Side-chain replacements in a minibinder against a Rieske protein

A site that mixes hydrocarbon with polar groups poses a chemical problem: a binder must cover the former while compensating the latter for the water they lose. The target here, a Rieske (2Fe-2S) protein from Myxococcota, offers such a site. Its strands contribute Phe85, Ala90 and Ile92, while its loops supply Leu71, Leu78 and Leu81 alongside Asp80, Arg87, Asn88, His89, Glu101 and Ser102.

Target sequence: MDDRRTMSGDDKTLAPPTVTIAGGALLEERASRKFSIDDERDPREGFILRYAGELRAFENRCPHWQVDLDLGMGEPYLDDLQKIFCRNHAAIFDPLTGVCESGPCLGRSIRRYPIRIEGEDLIVTLEAMNEGDDLV

Starting binder: GLEELLEIASSYYESFRYIEEKMKNVSKKLLEYIFESFAFNASKYGNEEVKRLIEEIRELFRNKDNAREILREIIRKMGEAIEKLEKEQ

A model of the two together, with the target as the first chain:
């Protein structure tokens, strides 16, 4: 299934690309799921999570070194910690804001993507809620 | 290099201190996961002090069940190792 939106060449104001996460709106409390961002110029991953009743989508990329938070080996959200954890340098991030709470990323945030719910699906817009630093 | 290794060790040390300070309940499983992440990243540098640190901490996990005792010892041992690494720099 193609979860990405194709941009129209006729539109003078291009809408940002999206990723549809089938069933994402049903994600359980304190659960997470990774998804692919098939960007020709910057292929990467994102992840969604639900914490304290709130759904969030984040980029799976450490703001310190710009590499995957989980080193491809697991999940960025660690439920036993109830935080997002970067395996590169042990940075710890708030699960609702993505703001760094400990480690070399202090003053920085994981990129957060806007979301909306459509039925059982979650639509992730691949344009950050705040260019550069989220909620700083 | 040694600068990168020191950065990794210092960052993990600070995160263990964050956990000790901020978390009321901590599990042995969580501590071992975080520590093995450190071991994975730090082992690549072939540093003898870090190799010794890793083995000492693995011994803690083998011999102790109390998570807060383990955490206290991790912080102490990592702090000592970081001081030694700083002298190598």
């Amino acid at each position: 299934m193609d979860d990405r939106r194709t941009m129209s060449g006729d539109d003078k104001t291009l809408a940002p690309p999206t990723v549809t996460i089938a069933g994402g709106a049903l994600l359980e409390e304190r659960a997470s799921r990774k998804f692919s961002i098939d960007d020709e110029r910057d292929p990467r991953e994102g992840f969604i999570l639900r914490y304290a009743g709130e759904l969030r989508a984040f980029e799976n990329r450490c703001p310190h070194w710009q590499v995957d938070l989980d080193l491809g080996m697991g999940e960025p959200y660690l439920d036993d910690l109830q935080k997002i954890f970067c395996r590169n340098h042990a940075a710890i991030f708030d699960p609702l804001t993505g703001v760094c709470e400990s480690g070399p990323c202090l003053g920085r945030s994981i990129r957060r993507y806007p979301i909306r719910i459509e039925g059982e699906d979650l639509i992730v817009t691949l344009e950050a809620m705040n260019e550069g630093d989220d909620l700083v | 290099g040694l600068e990168e290794l020191l950065e990794i060790a210092s960052s993990y040390y600070e995160s263990f201190r964050y956990i000790e300070e901020k978390m009321k309940n901590v599990s042995k499983k969580l501590l071992e996961y975080i520590f093995e992440s450190f071991a994975f990243n730090a082992s690549k540098y072939g540093n003898e002090e870090v190799k010794r640190l890793i083995e000492e901490i693995r011994e803690l996990f083998r011999n102790k069940d109390n998570a807060r005792e383990i955490l206290r010892e991790i912080i102490r041992k990592m702090g000592e190792a970081i001081e030694k690494l700083e002298k190598e720099q």

The helical, 89-residue binder meets this surface mainly through its first two helices. Each candidate carries replacements in the binder and is compared with the working design, the best found so far. However reasonable they seem, all structures and binding effects here are computed, not measured.

1. Ile8Asn + Lys29Arg + Tyr33Leu. Ile8 grazes target Asn88 and His89, Lys29 grazes target Asp80, and Tyr33 rests against target Leu78 and Arg87, hydrogen-bonding to the latter. Predicted binding is essentially unchanged, and the starting design stays. Asn8 bonds to the target's Asn88 backbone and Arg29 forms a salt bridge with Asp80, but Leu33 and binder Ser37 make no hydrogen bond to Arg87. These changes may cancel.

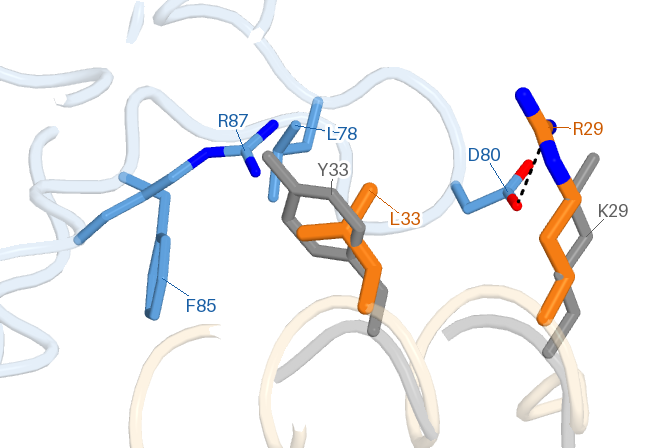
Tyr33Leu and Lys29Arg near target Leu78, Asp80, Phe85 and Arg87, with old side chains gray, new ones orange and target residues blue. The close-ups each come from a single predicted structure, whose polar contacts are dashed; the text goes by what most predictions agree on, which may be fewer bonds.

2. Ser11Trp + Tyr18Asn + Ser37Tyr. Ser11 contacts target His89. Tyr18 covers target Ile92, Glu101 and Ser102 and hydrogen-bonds to Glu101, while Ser37 bonds to target Arg87. The result is a large predicted loss. No reliable binding arrangement emerges; crowding where the serines were and removal of the Tyr18 ring are both possible causes.

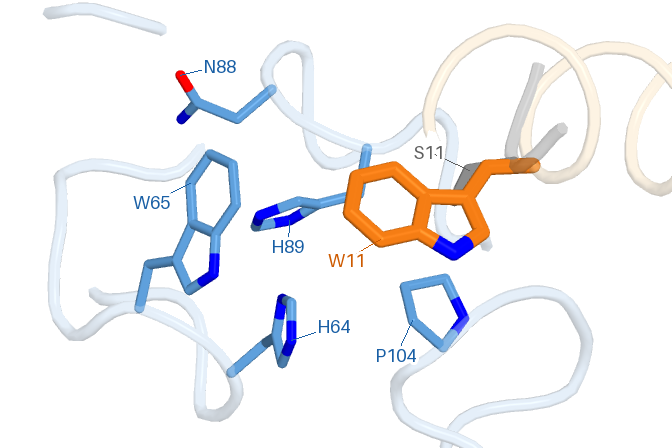
Ser11Trp near target Trp65, Asn88, His89 and Pro104.

3. Ser15Asp + Tyr18Arg + Lys29Met. Ser15 sits against target Ala90 and bonds to its backbone, Tyr18 spans target Ile92, Glu101 and Ser102, and Lys29 brushes target Asp80. A large predicted loss follows, and the binder cannot be placed with confidence. New charges beside nonpolar Ala90 and Ile92 could be costly to bury, although no single replacement can be blamed.

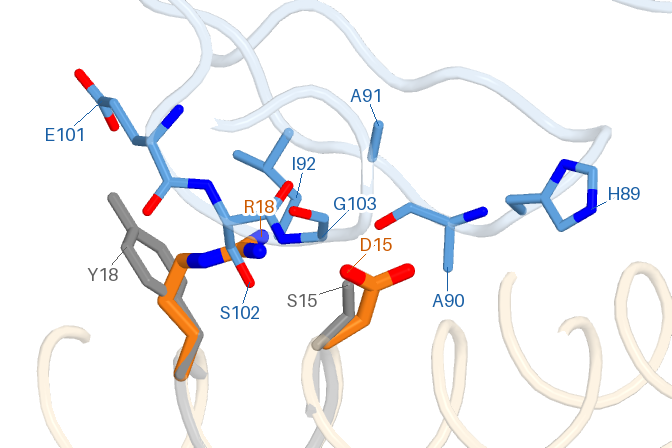
Ser15Asp and Tyr18Arg, laid onto the working design's pose, near target Ala90, Ile92, Glu101 and Ser102.

4. Tyr18His. This candidate alters only the ring that lies over target Ile92 and Ser102 and bonds to Glu101. It gives a predicted loss. His18 retains Ile92 and Ser102 but loses Glu101, and a new bond from binder Asn41 to the target's Asn88 backbone does not compensate. The length and hydroxyl of tyrosine probably let it cover hydrocarbon and reach the carboxylate at once.

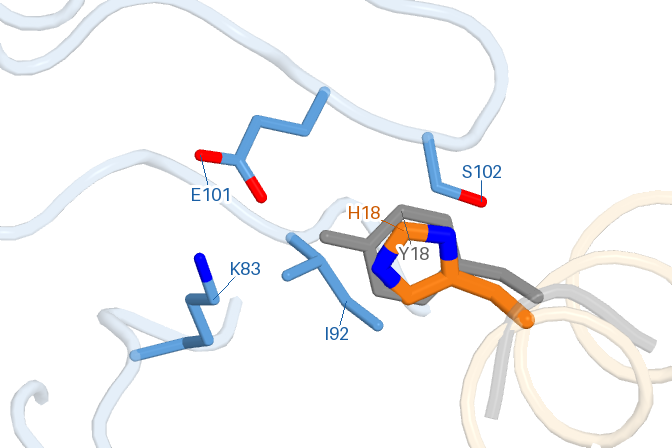
Tyr18His near target Lys83, Ile92, Glu101 and Ser102.

5. Glu7Asp + Tyr12Glu + Tyr33Trp. Glu7 leans on target His89. Tyr12 lies against target His89 and Ala90 and bonds to the Arg87 backbone, and Tyr33 meets target Leu78 and Arg87. The predicted loss is large. Asp7 only skims the target and Glu12 retains just Ala90, while Trp33 adds Phe85 but lacks the bond to Arg87. Exchanging a ring for a carboxylate at position 12 is a plausible cause, though not an isolated one.

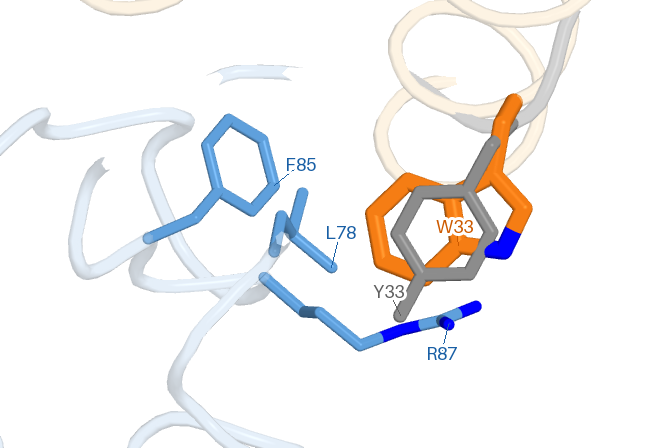
Tyr33Trp near target Leu78, Phe85 and Arg87.

6. Ser11Asn. The original serine rests on target His89. Neither a gain nor a loss is predicted, so the serine stays. Asn11 meets target Pro104 instead, and binder Glu7 and Tyr12 lose their hold on His89. The position apparently accommodates a somewhat larger polar group.

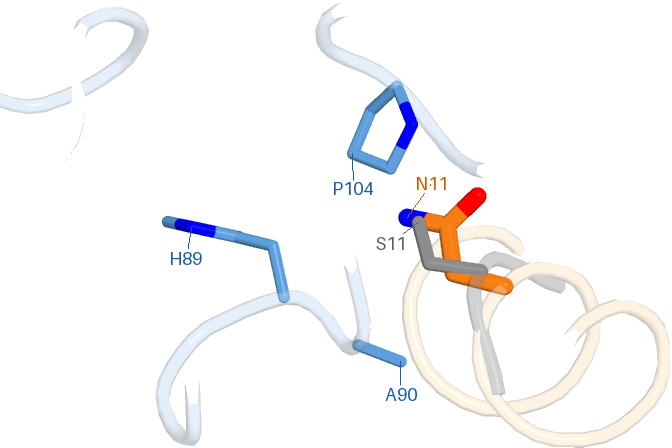
Ser11Asn near target His89, Ala90 and Pro104.

7. Ile8Asn + Met23Trp + Ser27His. Ile8 lies at the edge of target Asn88 and His89; in the binder's loop, Met23 contacts target Leu81 and Ser27 grazes target Asp80. The candidate suffers a large predicted loss. Asn8 bonds to the target's Asn88 backbone, Trp23 bonds to the Leu81 backbone and reaches Lys83, and His27 stays peripheral. Binder Tyr18, however, fits less closely against target Glu101. Since Asn8 was tolerated in candidate 1, suspicion falls on the bulkier loop.

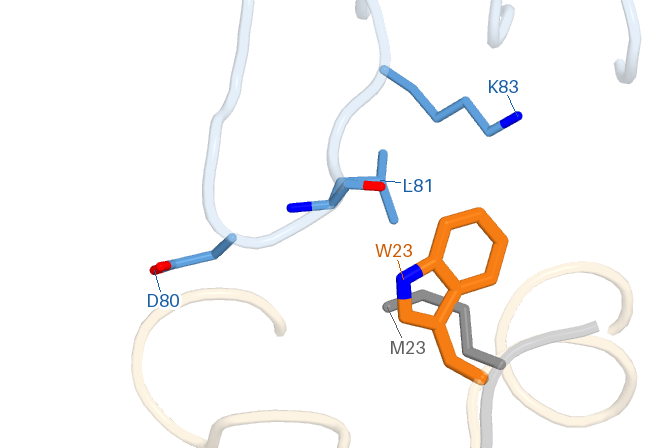
Met23Trp near target Asp80, Leu81 and Lys83.

8. Ile34Arg. Ile34, on the second helix, presses against target Phe85. This one replacement brings a large predicted loss and leaves no dependable model of the complex. A long, charged side chain presumably cannot stand in for compact hydrocarbon against that ring.

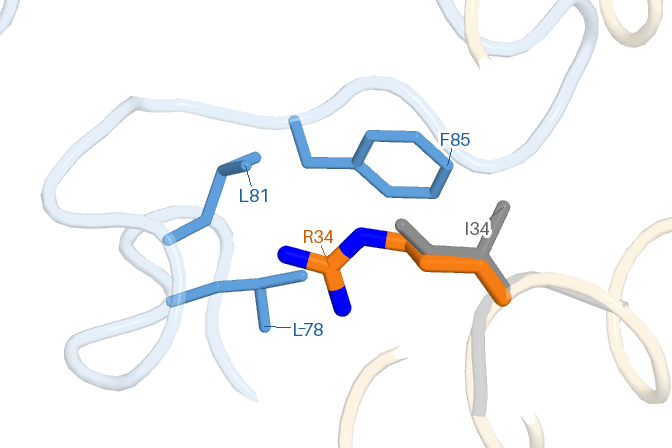
Ile34Arg, laid onto the working design's pose, near target Leu78, Leu81 and Phe85.

9. Tyr12Phe + Tyr33Phe + Tyr45Phe. Tyr12 contacts target His89 and Ala90 and bonds to the Arg87 backbone. Tyr33 contacts target Leu78 and bonds to Arg87, whereas Tyr45 has no lasting partner on the target. The outcome is a predicted gain, and this becomes the working design. Phe12 adds target Asn88, Phe33 adds target Phe85, and Phe45 stays clear. Binder Asn41 also settles against Asn88, and binder Ser15 bonds to target Ser102. Closer fitting may outweigh the lost hydroxyl bonds, though the credit cannot yet be divided.

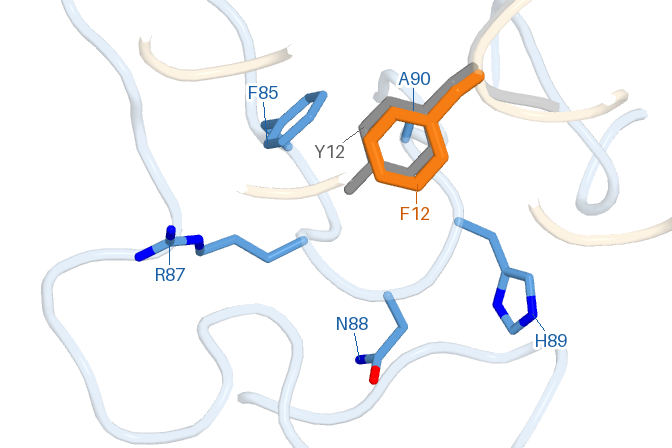
Tyr12Phe near target Phe85, Arg87, Asn88, His89 and Ala90.

10. Phe12His + Glu14Leu + Asn41Thr. Phe12 covers target Asn88, His89 and Ala90, and Glu14 skims target Ser102. Asn41 bonds to the target's Arg87 backbone and touches Asn88. Together the replacements produce a predicted loss. His12 gives up Asn88, Leu14 remains marginal, and the shorter Thr41 loses the backbone bond. A looser grip on this target loop is the likely explanation.

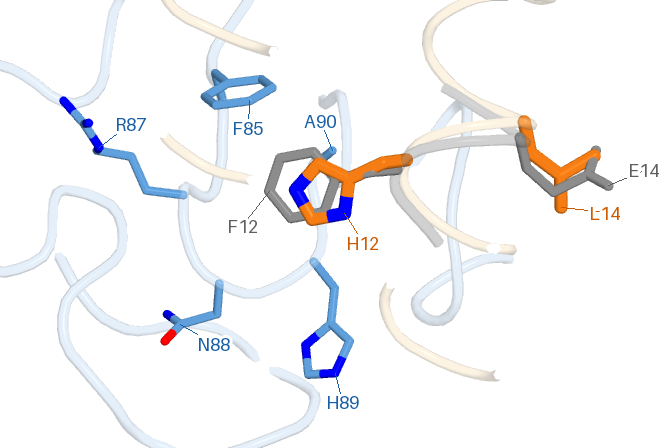
Phe12His and Glu14Leu, with target Phe85, Arg87, Asn88, His89 and Ala90.

11. Glu4Pro + Ser11Val + Met23Gln. In the working design, Glu4 contacts target Trp65, Ser11 target His89 and Pro104, and Met23 target Leu81. Here the predicted loss is large. Pro4 leaves Trp65, Val11 keeps the serine's partners, and Gln23 adds a bond to the Leu81 backbone. Binder Ser15 parts from target Ala90, and binder Glu7 loses a bond to target His64. Proline and branched valine may disturb the first helix, or glutamine may suit Leu81 poorly.

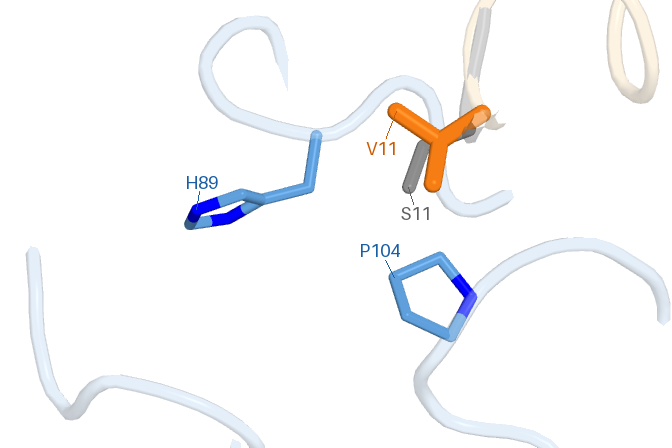
Ser11Val near target His89 and Pro104.

12. Val50Ala. Val50 belongs to the third helix and makes no persistent contact with the target. The prediction stays level, and valine is retained. Ala50 is likewise outside the interface, which probably explains the indifference.

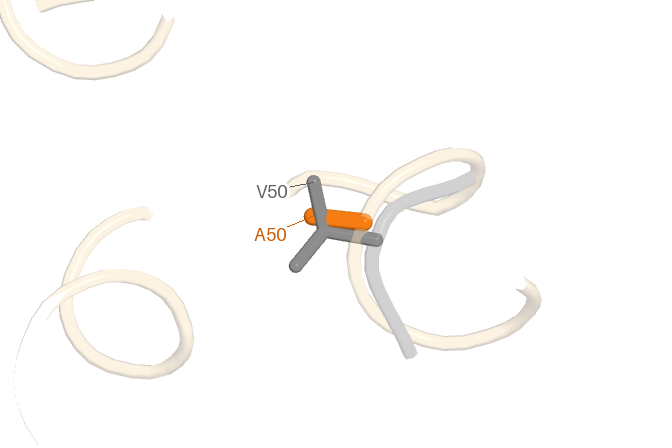
Val50Ala, with no target residue close enough to be drawn.

13. Glu14Gln. Glu14 makes only glancing contact with target Ser102. Removing its charge has no appreciable predicted effect and is not carried forward. Gln14 brushes target Ser102 and Gly103, suggesting a rim position where charge matters little.

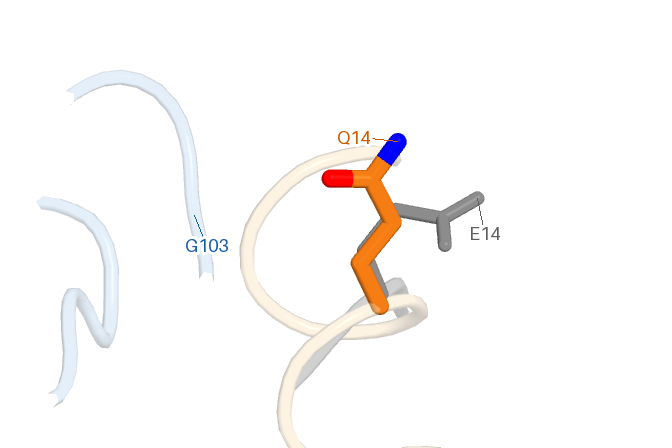
Glu14Gln near target Gly103.

14. Phe12Tyr. A hydroxyl returns to the ring that covers target Asn88, His89 and Ala90. A predicted loss results. Tyr12 recovers its bond to the target's Arg87 backbone, but both it and binder Asn41 lose close contact with Asn88, and the bond from binder Glu7 to target His64 disappears. This isolates a preference for phenylalanine, perhaps because accommodating the hydroxyl costs more in fit than its bond repays.

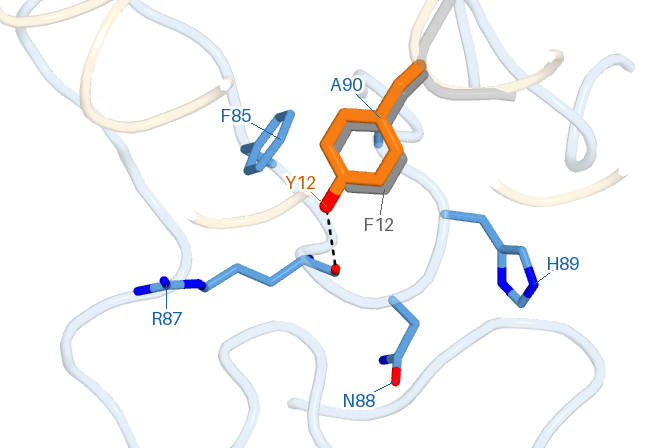
Phe12Tyr near target Phe85, Arg87, Asn88, His89 and Ala90.

15. Lys29His + Leu30Lys + Ser37Tyr. Lys29 grazes target Asp80, Leu30 lies against target Asp80 and Leu81, and Ser37 faces target Arg87. The combination incurs a large predicted loss. His29 leaves the interface, and Lys30 keeps Asp80 but abandons Leu81. Tyr37 bonds to Arg87 and reaches target Leu71, while binder Phe33 loses target Phe85. Despite added contacts from binder Ile19 and Met23, the nonpolar fit of the second helix seems to suffer.

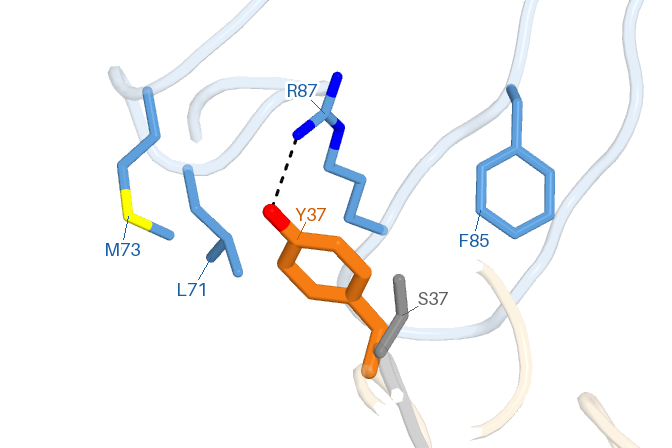
Ser37Tyr near target Leu71, Met73, Phe85 and Arg87.

16. Ile8Leu. Ile8 sits at the fringe of target Asn88 and His89. Predicted binding holds steady, and isoleucine stays. Leu8 is equally peripheral. Binder Glu7 and Ser15 lose hydrogen bonds to target His64 and Ser102, respectively, and binder Asn41 eases off Asn88, so these contacts may individually be worth little.

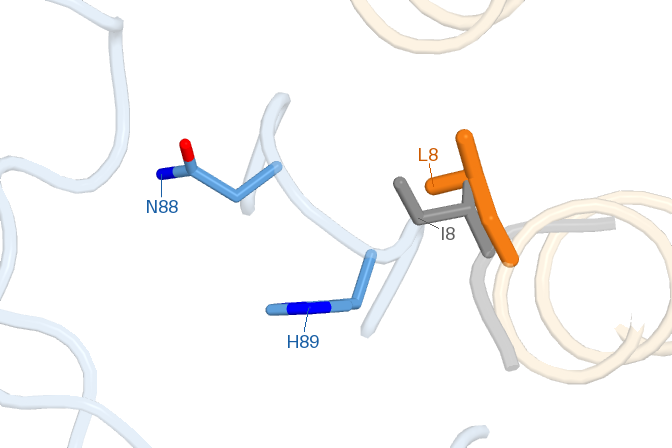
Ile8Leu near target Asn88 and His89.

17. Glu4His. Near the start of the first helix, Glu4 rests on target Trp65. The candidate shows no clear predicted change and is set aside. His4 does not maintain that contact, which therefore appears dispensable.

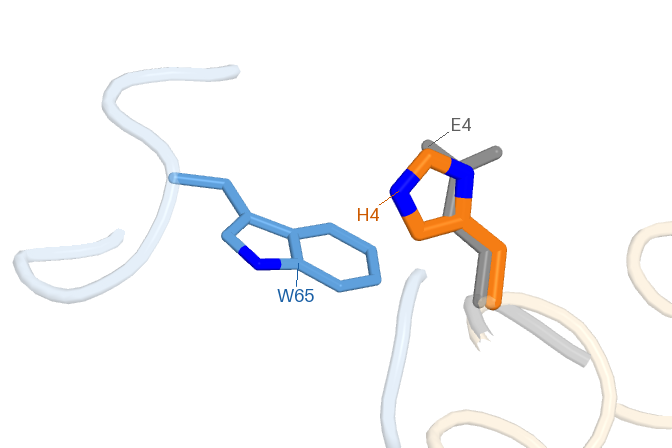
Glu4His near target Trp65.

18. Ser15Ala. Ser15 lies against target Ala90 and hydrogen-bonds to its backbone and to target Ser102. Removing the hydroxyl yields a predicted gain, and the replacement is kept. Ala15 only lightly contacts target Ala90, Ile92 and Ser102, so the contacts do not explain the result. Alanine's preference for helices, or the lower cost of burying a methyl group, may contribute.

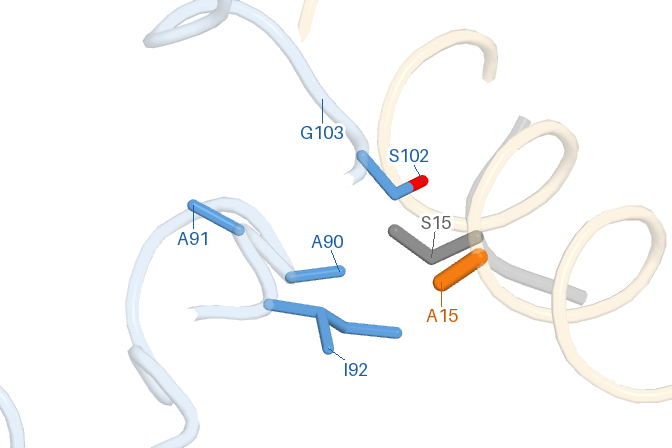
Ser15Ala near target Ala90, Ile92 and Ser102.

Candidate 18 is the best design overall. It carries Tyr12Phe + Ser15Ala + Tyr33Phe + Tyr45Phe and shows a large predicted gain over the start, with a confidently modelled interface.

Final binder: GLEELLEIASSFYEAFRYIEEKMKNVSKKLLEFIFESFAFNASKFGNEEVKRLIEEIRELFRNKDNAREILREIIRKMGEAIEKLEKEQ

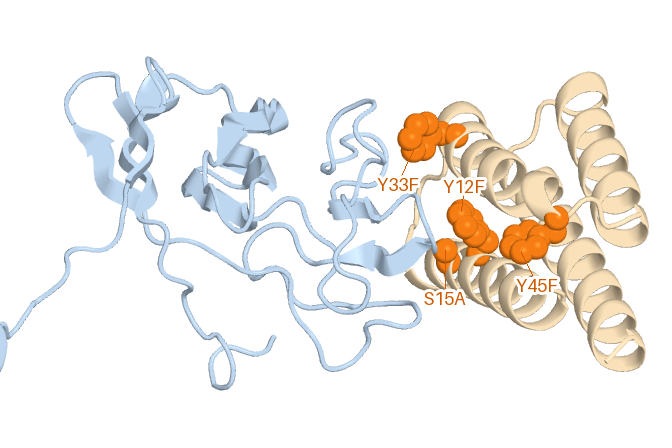
The final complex, with the target pale blue, the binder pale orange and the side chains that differ from the start as orange spheres.

On the binder's first helix, the predictions favor phenylalanine at 12 against target Asn88, His89 and Ala90, alanine at 15, and tyrosine at 18 to cover target Ile92 and bond to Glu101. Against target Phe85 they favor hydrophobic Ile34. The best design also sets binder Ile19, Met23 and Leu30 against target Leu81, Phe33 against target Leu78, Phe85 and Arg87, and Phe40 against target Leu71, with Asn41 bonding to the target's Arg87 backbone. These positions were changed only in combination or not at all, so their requirements are less certain.

The predictions argue against arginine at binder position 34, histidine at 18 and tyrosine at 12, and more tentatively against charge at 12, 15 or 30 and bulk at 23 or 37. Positions 4, 8, 11, 14 and 50 tolerate the single replacements tried. Overall, the models favor closely fitted nonpolar side chains with selected polar partners, and an added hydrogen bond does not by itself improve predicted binding.